# Designing a minibinder against a bacterial DUF2442 domain-containing protein

Target sequence: MIISPKKVWFDEDSMWVGLNDARVIGVPLAWFPRLLNATVAERERFELSAFGIHWEHLDEDISVEGLLAGQGDLTRTPIKVA

Starting binder: MSRRRRRRRRYEAIIVFDPTVPRDVVERMVRRAVRILRRRREEDDDGDYDLILYDSRVRRVLFEVDPADAVEEALRRLA

Modelled complex:
């Protein structure tokens, strides 16, 4: 079964994504500057796909796999601290 | 009646964060997630409910807790 986003909503400092398997993912809004700086109306203008969320107006794409793997879909630079 | 061997519903709220996220932001996210899970429990008393704090830097679940306890445990671990 493909785990897909079903709902997206926002609080003042976080974004929440409801998945079709009933899980909910919360992420800090600060990780997504285009969403952080957008109006409420702009944030709510998104399209859901089998794999993620697209804001055409903001040129932002967020994948469910990316959310579960961490911050972004493109950059994963682990920082090791001793 | 549709109550055959249904899969146990697993209602998880997963908070993804890292050390750069301010503690008060994580704390608010925990409280919000707890409210979500408590509401779901009122709607489906037969579900399995977990709050998961996931540290994205190490890509690891830090802990899973019952929603009733998660705020205190999350605060303790973030201190």
């Amino acid at each position: 079964m493909i785990i897909s986003p079903k709902k997206v909503w926002f609080d003042e400092d976080s974004m929440w994504v409801g998945l079709n398997d009933a899980r909910v993912i919360g992420v800090p809004l600060a990780w997504f500057p285009r969403l952080l700086n957008a109006t409420v109306a702009e944030r709510e203008r998104f399209e859901l796909s089998a794999f993620g969320i697209h804001w055409e107006h903001l040129d932002e794409d967020i994948s469910v796999e990316g959310l579960l793997a961490g911050q972004g879909d493109l950059t994963r630079t682990p920082i090791k601290v001793a | 009646m549709s109550r055959r061997r249904r899969r146990r519903r697993r209602y998880e709220a997963i908070i993804v964060f890292d050390p750069t996220v301010p503690r008060d932001v994580v704390e608010r996210m925990v409280r919000r997630a707890v409210r979500i899970l408590r509401r779901r429990r009122e709607e489906d008393d037969d579900g399995d409910y977990d709050l998961i704090l996931y540290d994205s830097r190490v890509r690891r679940v830090l802990f899973e807790v019952d929603p009733a306890d998660a705020v205190e445990e999350a605060l303790r671990r973030l201190a």

All structures and outcomes here are computed predictions about the binding interface, not measurements.

## Trial 1: V21M+A33W

Problem: The binder's loop residue V21 rests on target P28 and W31, and A33, in its first helix, on target W16. What would you expect V21M+A33W to do to binding?

Solution: Weaken it greatly, by prediction, so the start remains the working design. The variant cannot be placed confidently on the target. The larger side chains may not fit, though either could be responsible.

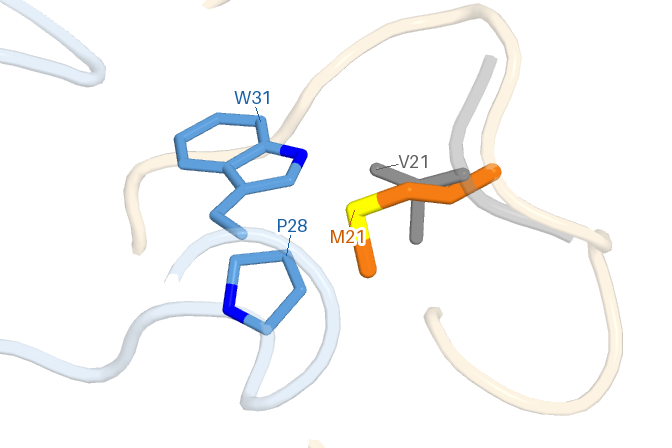
V21M laid onto the earlier pose, with the old side chain gray, the new one orange, and target P28 and W31 blue. Here and below, any dashes link polar atoms that lie close in one sampled model; the text counts only contacts that most of the models share.

## Trial 2: S56A+A74V

Problem: Binder loop residue S56 touches target G70, while A74, in the binder's second helix, has no steady contact. Does S56A+A74V reduce affinity?

Solution: No, predicted affinity rises, and both substitutions enter the working design. A56 meets target W31, while V74 stays off the interface. A methyl group plausibly suits that aromatic ring, but neither substitution is tested alone.

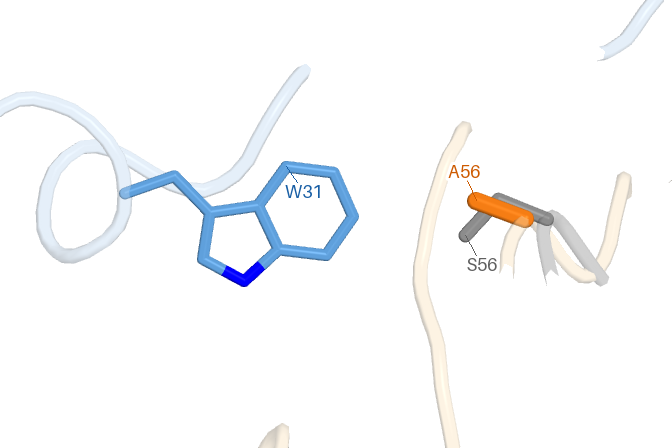
S56A beside target W31, with the old binder laid onto the new pose.

## Trial 3: R40L+Y54H

Problem: In the binder's first helix, R40 hydrogen-bonds to the backbone of target A22. On its second strand, Y54 lies against target L74. Verdict on R40L+Y54H?

Solution: Detrimental, as modelled, so neither is kept. H54 hydrogen-bonds to the backbone of target L68, but L40 loses contact. Leucine's side chain cannot donate a hydrogen bond, which may contribute.

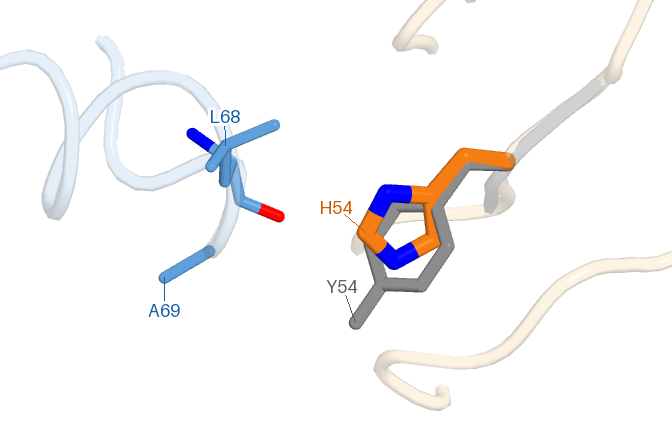
Y54H near target L68 and A69, with the old binder laid onto the new pose.

## Trial 4: I36A+R40D

Problem: In the binder's first helix, I36 covers target W16 and V24, and R40 bonds to target A22. Would skipping I36A+R40D mean missing a better binder?

Solution: No, drop it; predicted binding declines sharply. A36 touches target W9, D40 forms a salt bridge with target K7, and binder I15 reaches target W16. These gains apparently cannot replace isoleucine's bulk and arginine's hydrogen bond.

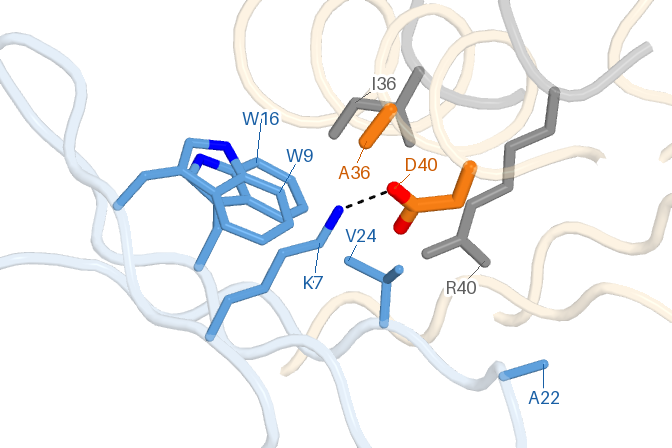
I36A+R40D with target K7, W9, W16, A22 and V24.

## Trial 5: V21Y+I36L

Problem: Binder V21 sits against target P28 and W31, and binder I36 against target W16 and V24. How might V21Y+I36L affect binding?

Solution: It is predicted to weaken greatly, and the pair is discarded. Y21 keeps target P28 but trades W31 for A30, while L36 touches only target W9. Shape probably matters, since even leucine, an isomer of isoleucine, loses target V24 here.

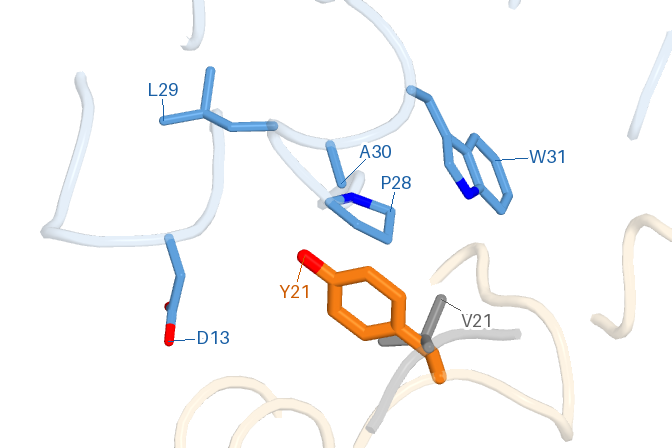
V21Y with target D13, P28, L29, A30 and W31.

## Trial 6: Y11V+V21N

Problem: Y11, on the binder's first strand, leans on target A22, and binder V21 on target P28 and W31. Does Y11V+V21N lower affinity?

Solution: Yes, computed affinity falls, so the working design stands. V11 only grazes target A22, and N21 retains just target P28. Both substitutions remove nonpolar surface, a likely cost.

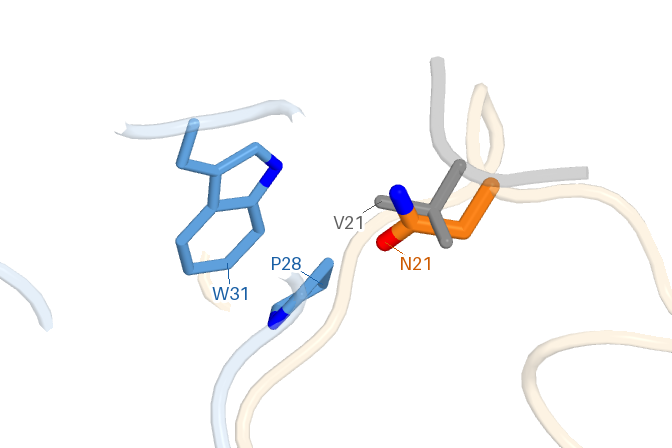
V21N with target P28 and W31.

## Trial 7: E12L+Y54D

Problem: E12, on the binder's first strand, touches target R23 and pairs backbones with target V24. Binder Y54 contacts target L74. Your verdict on E12L+Y54D?

Solution: Strongly detrimental in the prediction, and not kept. L12 preserves both contacts, whereas D54 has none. Swapping an aromatic ring for a charge may hurt, as may losing glutamate beside the target's positive R23.

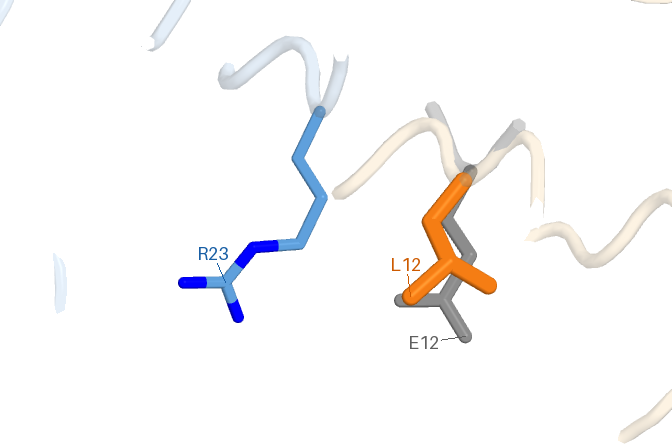
E12L beside target R23.

## Trial 8: I14L+R32W

Problem: I14, on the binder's first strand, pairs backbones with target V24 and G26. R32, in its first helix, touches target D11 and W16 and forms salt bridges with target D11 and D13. Would passing over I14L+R32W forfeit an improvement?

Solution: No, leave it out; modelled binding declines. L14 keeps the backbone bonds, and binder I15 gains target W16. W32 touches target D11 and W16 and hydrogen-bonds to D11, but the salt bridges vanish, probably a poor trade beside acidic residues.

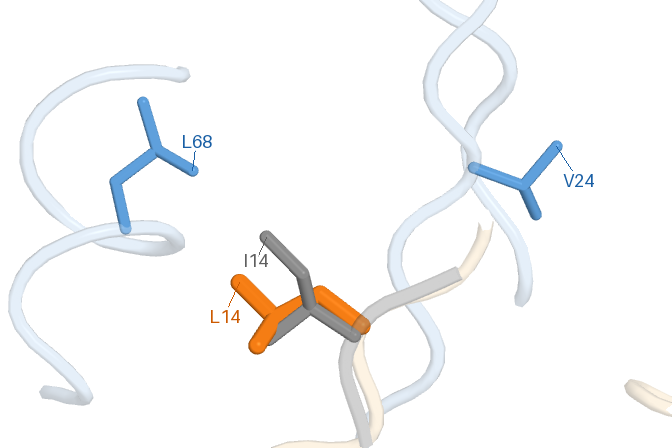
I14L near target V24 and L68, with the old binder laid onto the new pose.

## Trial 9: V16F+F17Y

Problem: On the binder's first strand, V16 pairs backbones with target G26 and touches target V27 and W31, while F17 brushes that same tryptophan. What should V16F+F17Y do to binding?

Solution: Strengthen it, the prediction says, and both join the working design. F16 keeps valine's contacts and adds target I25, L68, G70 and I79. Y17 only skims target P28 and W31. Binder I15 gains target W16, and binder D18 hydrogen-bonds to target W31, which binder V21 releases. The phenyl ring likely fills a hydrophobic pocket, though its effect is not isolated.

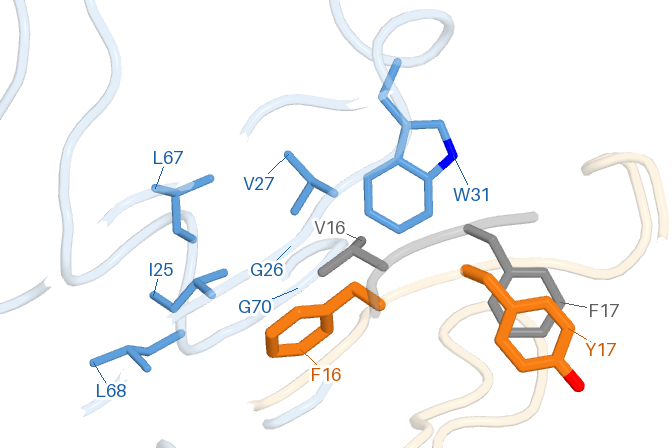
V16F+F17Y with target I25, G26, V27, W31, L67, L68 and G70.

## Trial 10: R57K+A70S

Problem: Neither R57, in a binder loop, nor A70, in its second helix, steadily touches the target. Does R57K+A70S reduce affinity?

Solution: Yes, predicted affinity drops steeply, and neither is kept. The new residues make no steady contact either, so contacts do not explain this.

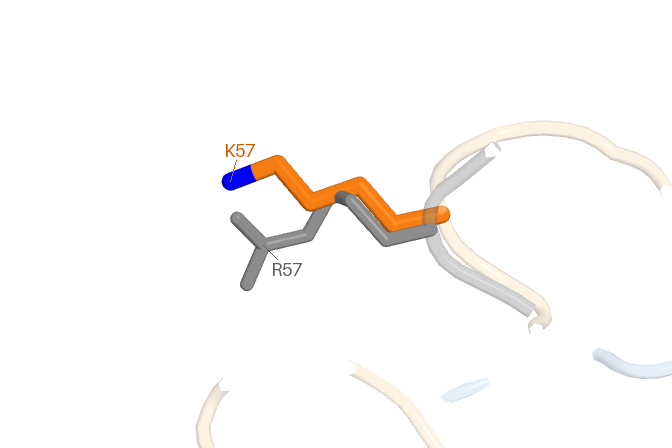
R57K, with no target residue close enough to draw.

## Trial 11: R57K+D69V

Problem: Like R57, D69 in the binder's second helix lacks a lasting target contact. How do you judge R57K+D69V?

Solution: Strongly detrimental, as computed, and set aside. Again, neither replacement engages the target. Suspicion falls on the shared R57K, but it is never tested alone.

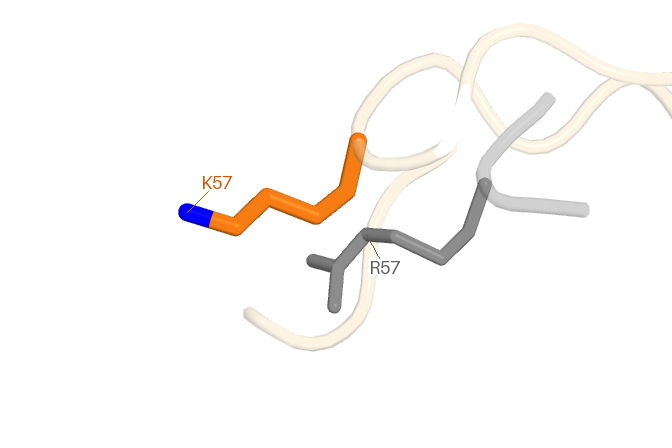
R57K, with no target residue within drawing range.

## Trial 12: I15V+R39E

Problem: I15, on the binder's first strand, touches target W16, while R39, in its first helix, has no steady target partner. Would dropping I15V+R39E mean missing a better binder?

Solution: No, it is predicted to bind about the same, and the working design stays. V15 still reaches target W16 and E39 remains unengaged, so the smaller branched side chain seems sufficient.

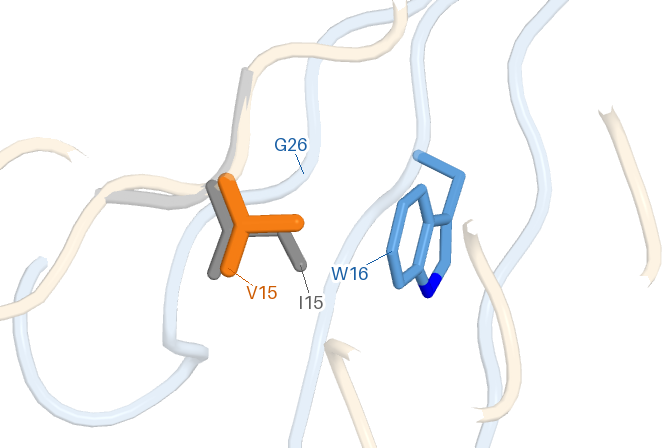
I15V with target W16 and G26.

## Trial 13: R40A+R59G

Problem: Binder R40 bonds to the backbone of target A22, while R59, on the binder's third strand, has no stable contact. What do you expect from R40A+R59G?

Solution: Much weaker predicted binding, so neither carries forward. Neither new residue contacts the target. The lost hydrogen bond may matter, and flexible glycine may also loosen the strand.

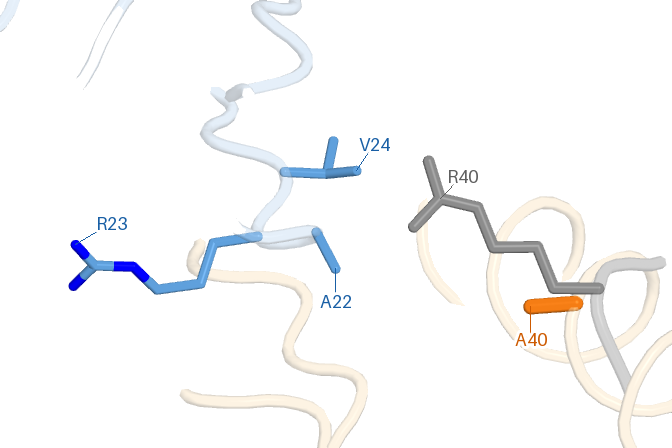
R40A with target A22, R23 and V24.

## Trial 14: R23E+V61P

Problem: The binder's R23, in the first helix, and V61, on the third strand, have no steady hold on the target. Does R23E+V61P cost affinity?

Solution: Yes, a great deal by prediction, and it is dropped. Both positions stay out of contact, though binder Y54 gains target G70. Proline lacks a backbone amide hydrogen and may disrupt the binder's sheet.

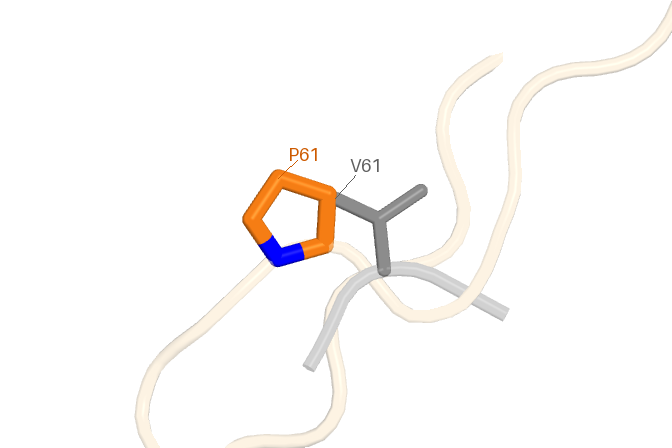
V61P, with no target residue near enough to show.

## Trial 15: E12L+F16N

Problem: Binder E12 contacts target R23 and V24. Binder F16 bonds to target G26 and nestles among target I25, V27, W31, L68, G70 and I79. Verdict on E12L+F16N?

Solution: Detrimental, as modelled, and not adopted. L12 holds its contacts. N16 adds a hydrogen bond to the backbone of target G26 but packs only against target V27 and W31. Target W31 regains binder V21 and loses its hydrogen bond to binder D18. The polar gain probably cannot repay the lost hydrophobic packing.

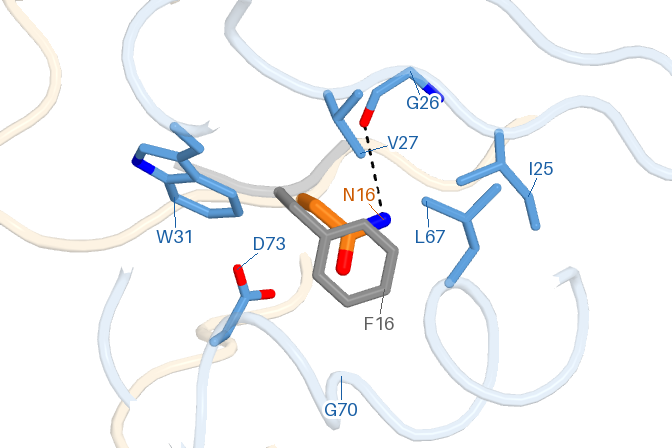
F16N with target I25, G26, V27, W31, L67, G70 and D73.

## Trial 16: E12D+Y54V

Problem: Binder E12 touches target R23 and pairs with target V24, while binder Y54 now has no steady contact. Would omitting E12D+Y54V overlook a better binder?

Solution: No, omit it; computed binding declines sharply. D12 keeps both contacts, V54 grazes target I79, and binder F16 loses target G70. These small shifts explain little, though tyrosine may support the binder's own structure.

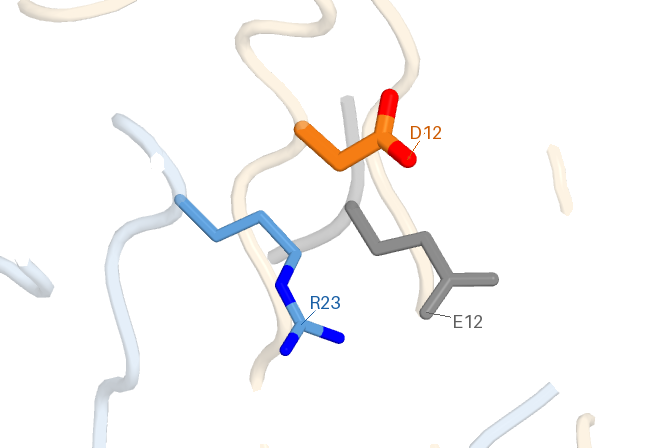
E12D beside target R23.

## What this target wants

The best design carries V16F+F17Y+S56A+A74V. It is predicted to bind far better than the start, with a confidently modelled interface.

Final sequence: MSRRRRRRRRYEAIIFYDPTVPRDVVERMVRRAVRILRRRREEDDDGDYDLILYDARVRRVLFEVDPADAVEEVLRRLA

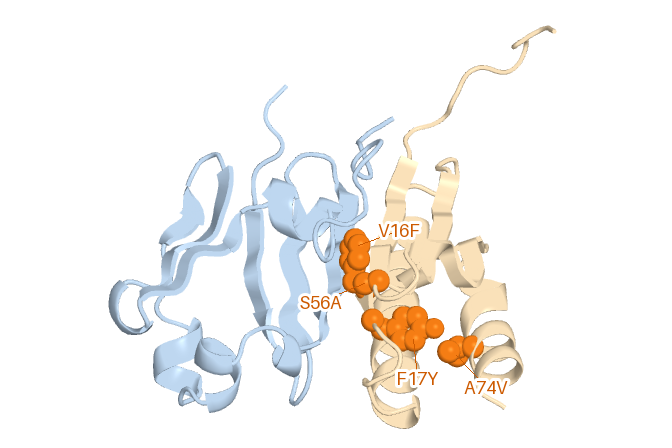
The final complex, with the target pale blue, the binder pale orange, and side chains that differ from the start as orange spheres.

The predictions favor a binder strand whose positions 12 and 14 pair backbones with target V24 and G26, followed by a large hydrophobic side chain, F16, reaching toward target I25, V27 and L68. Around target W31 and P28, they favor compact, nonpolar A56 and V21 on the binder, with its D18 supplying a hydrogen bond.

Along the binder's first helix, the favored design sets nonpolar M29 and A33 against target W16, and branched I36 against target W9 and V24. Its arginines supply the polar contacts: R28 to target D13, R32 to target D11, and R40 to the backbone of target A22.

Because substitutions come in pairs, the cautions are tentative. The predictions disfavor bulky or polar residues at binder position 21, a small polar one at 16, replacing E12, R32, I36, R40 or Y54, and glycine or proline in the third strand. Even binder residues without a steady target contact, such as R57, should not be assumed free to change.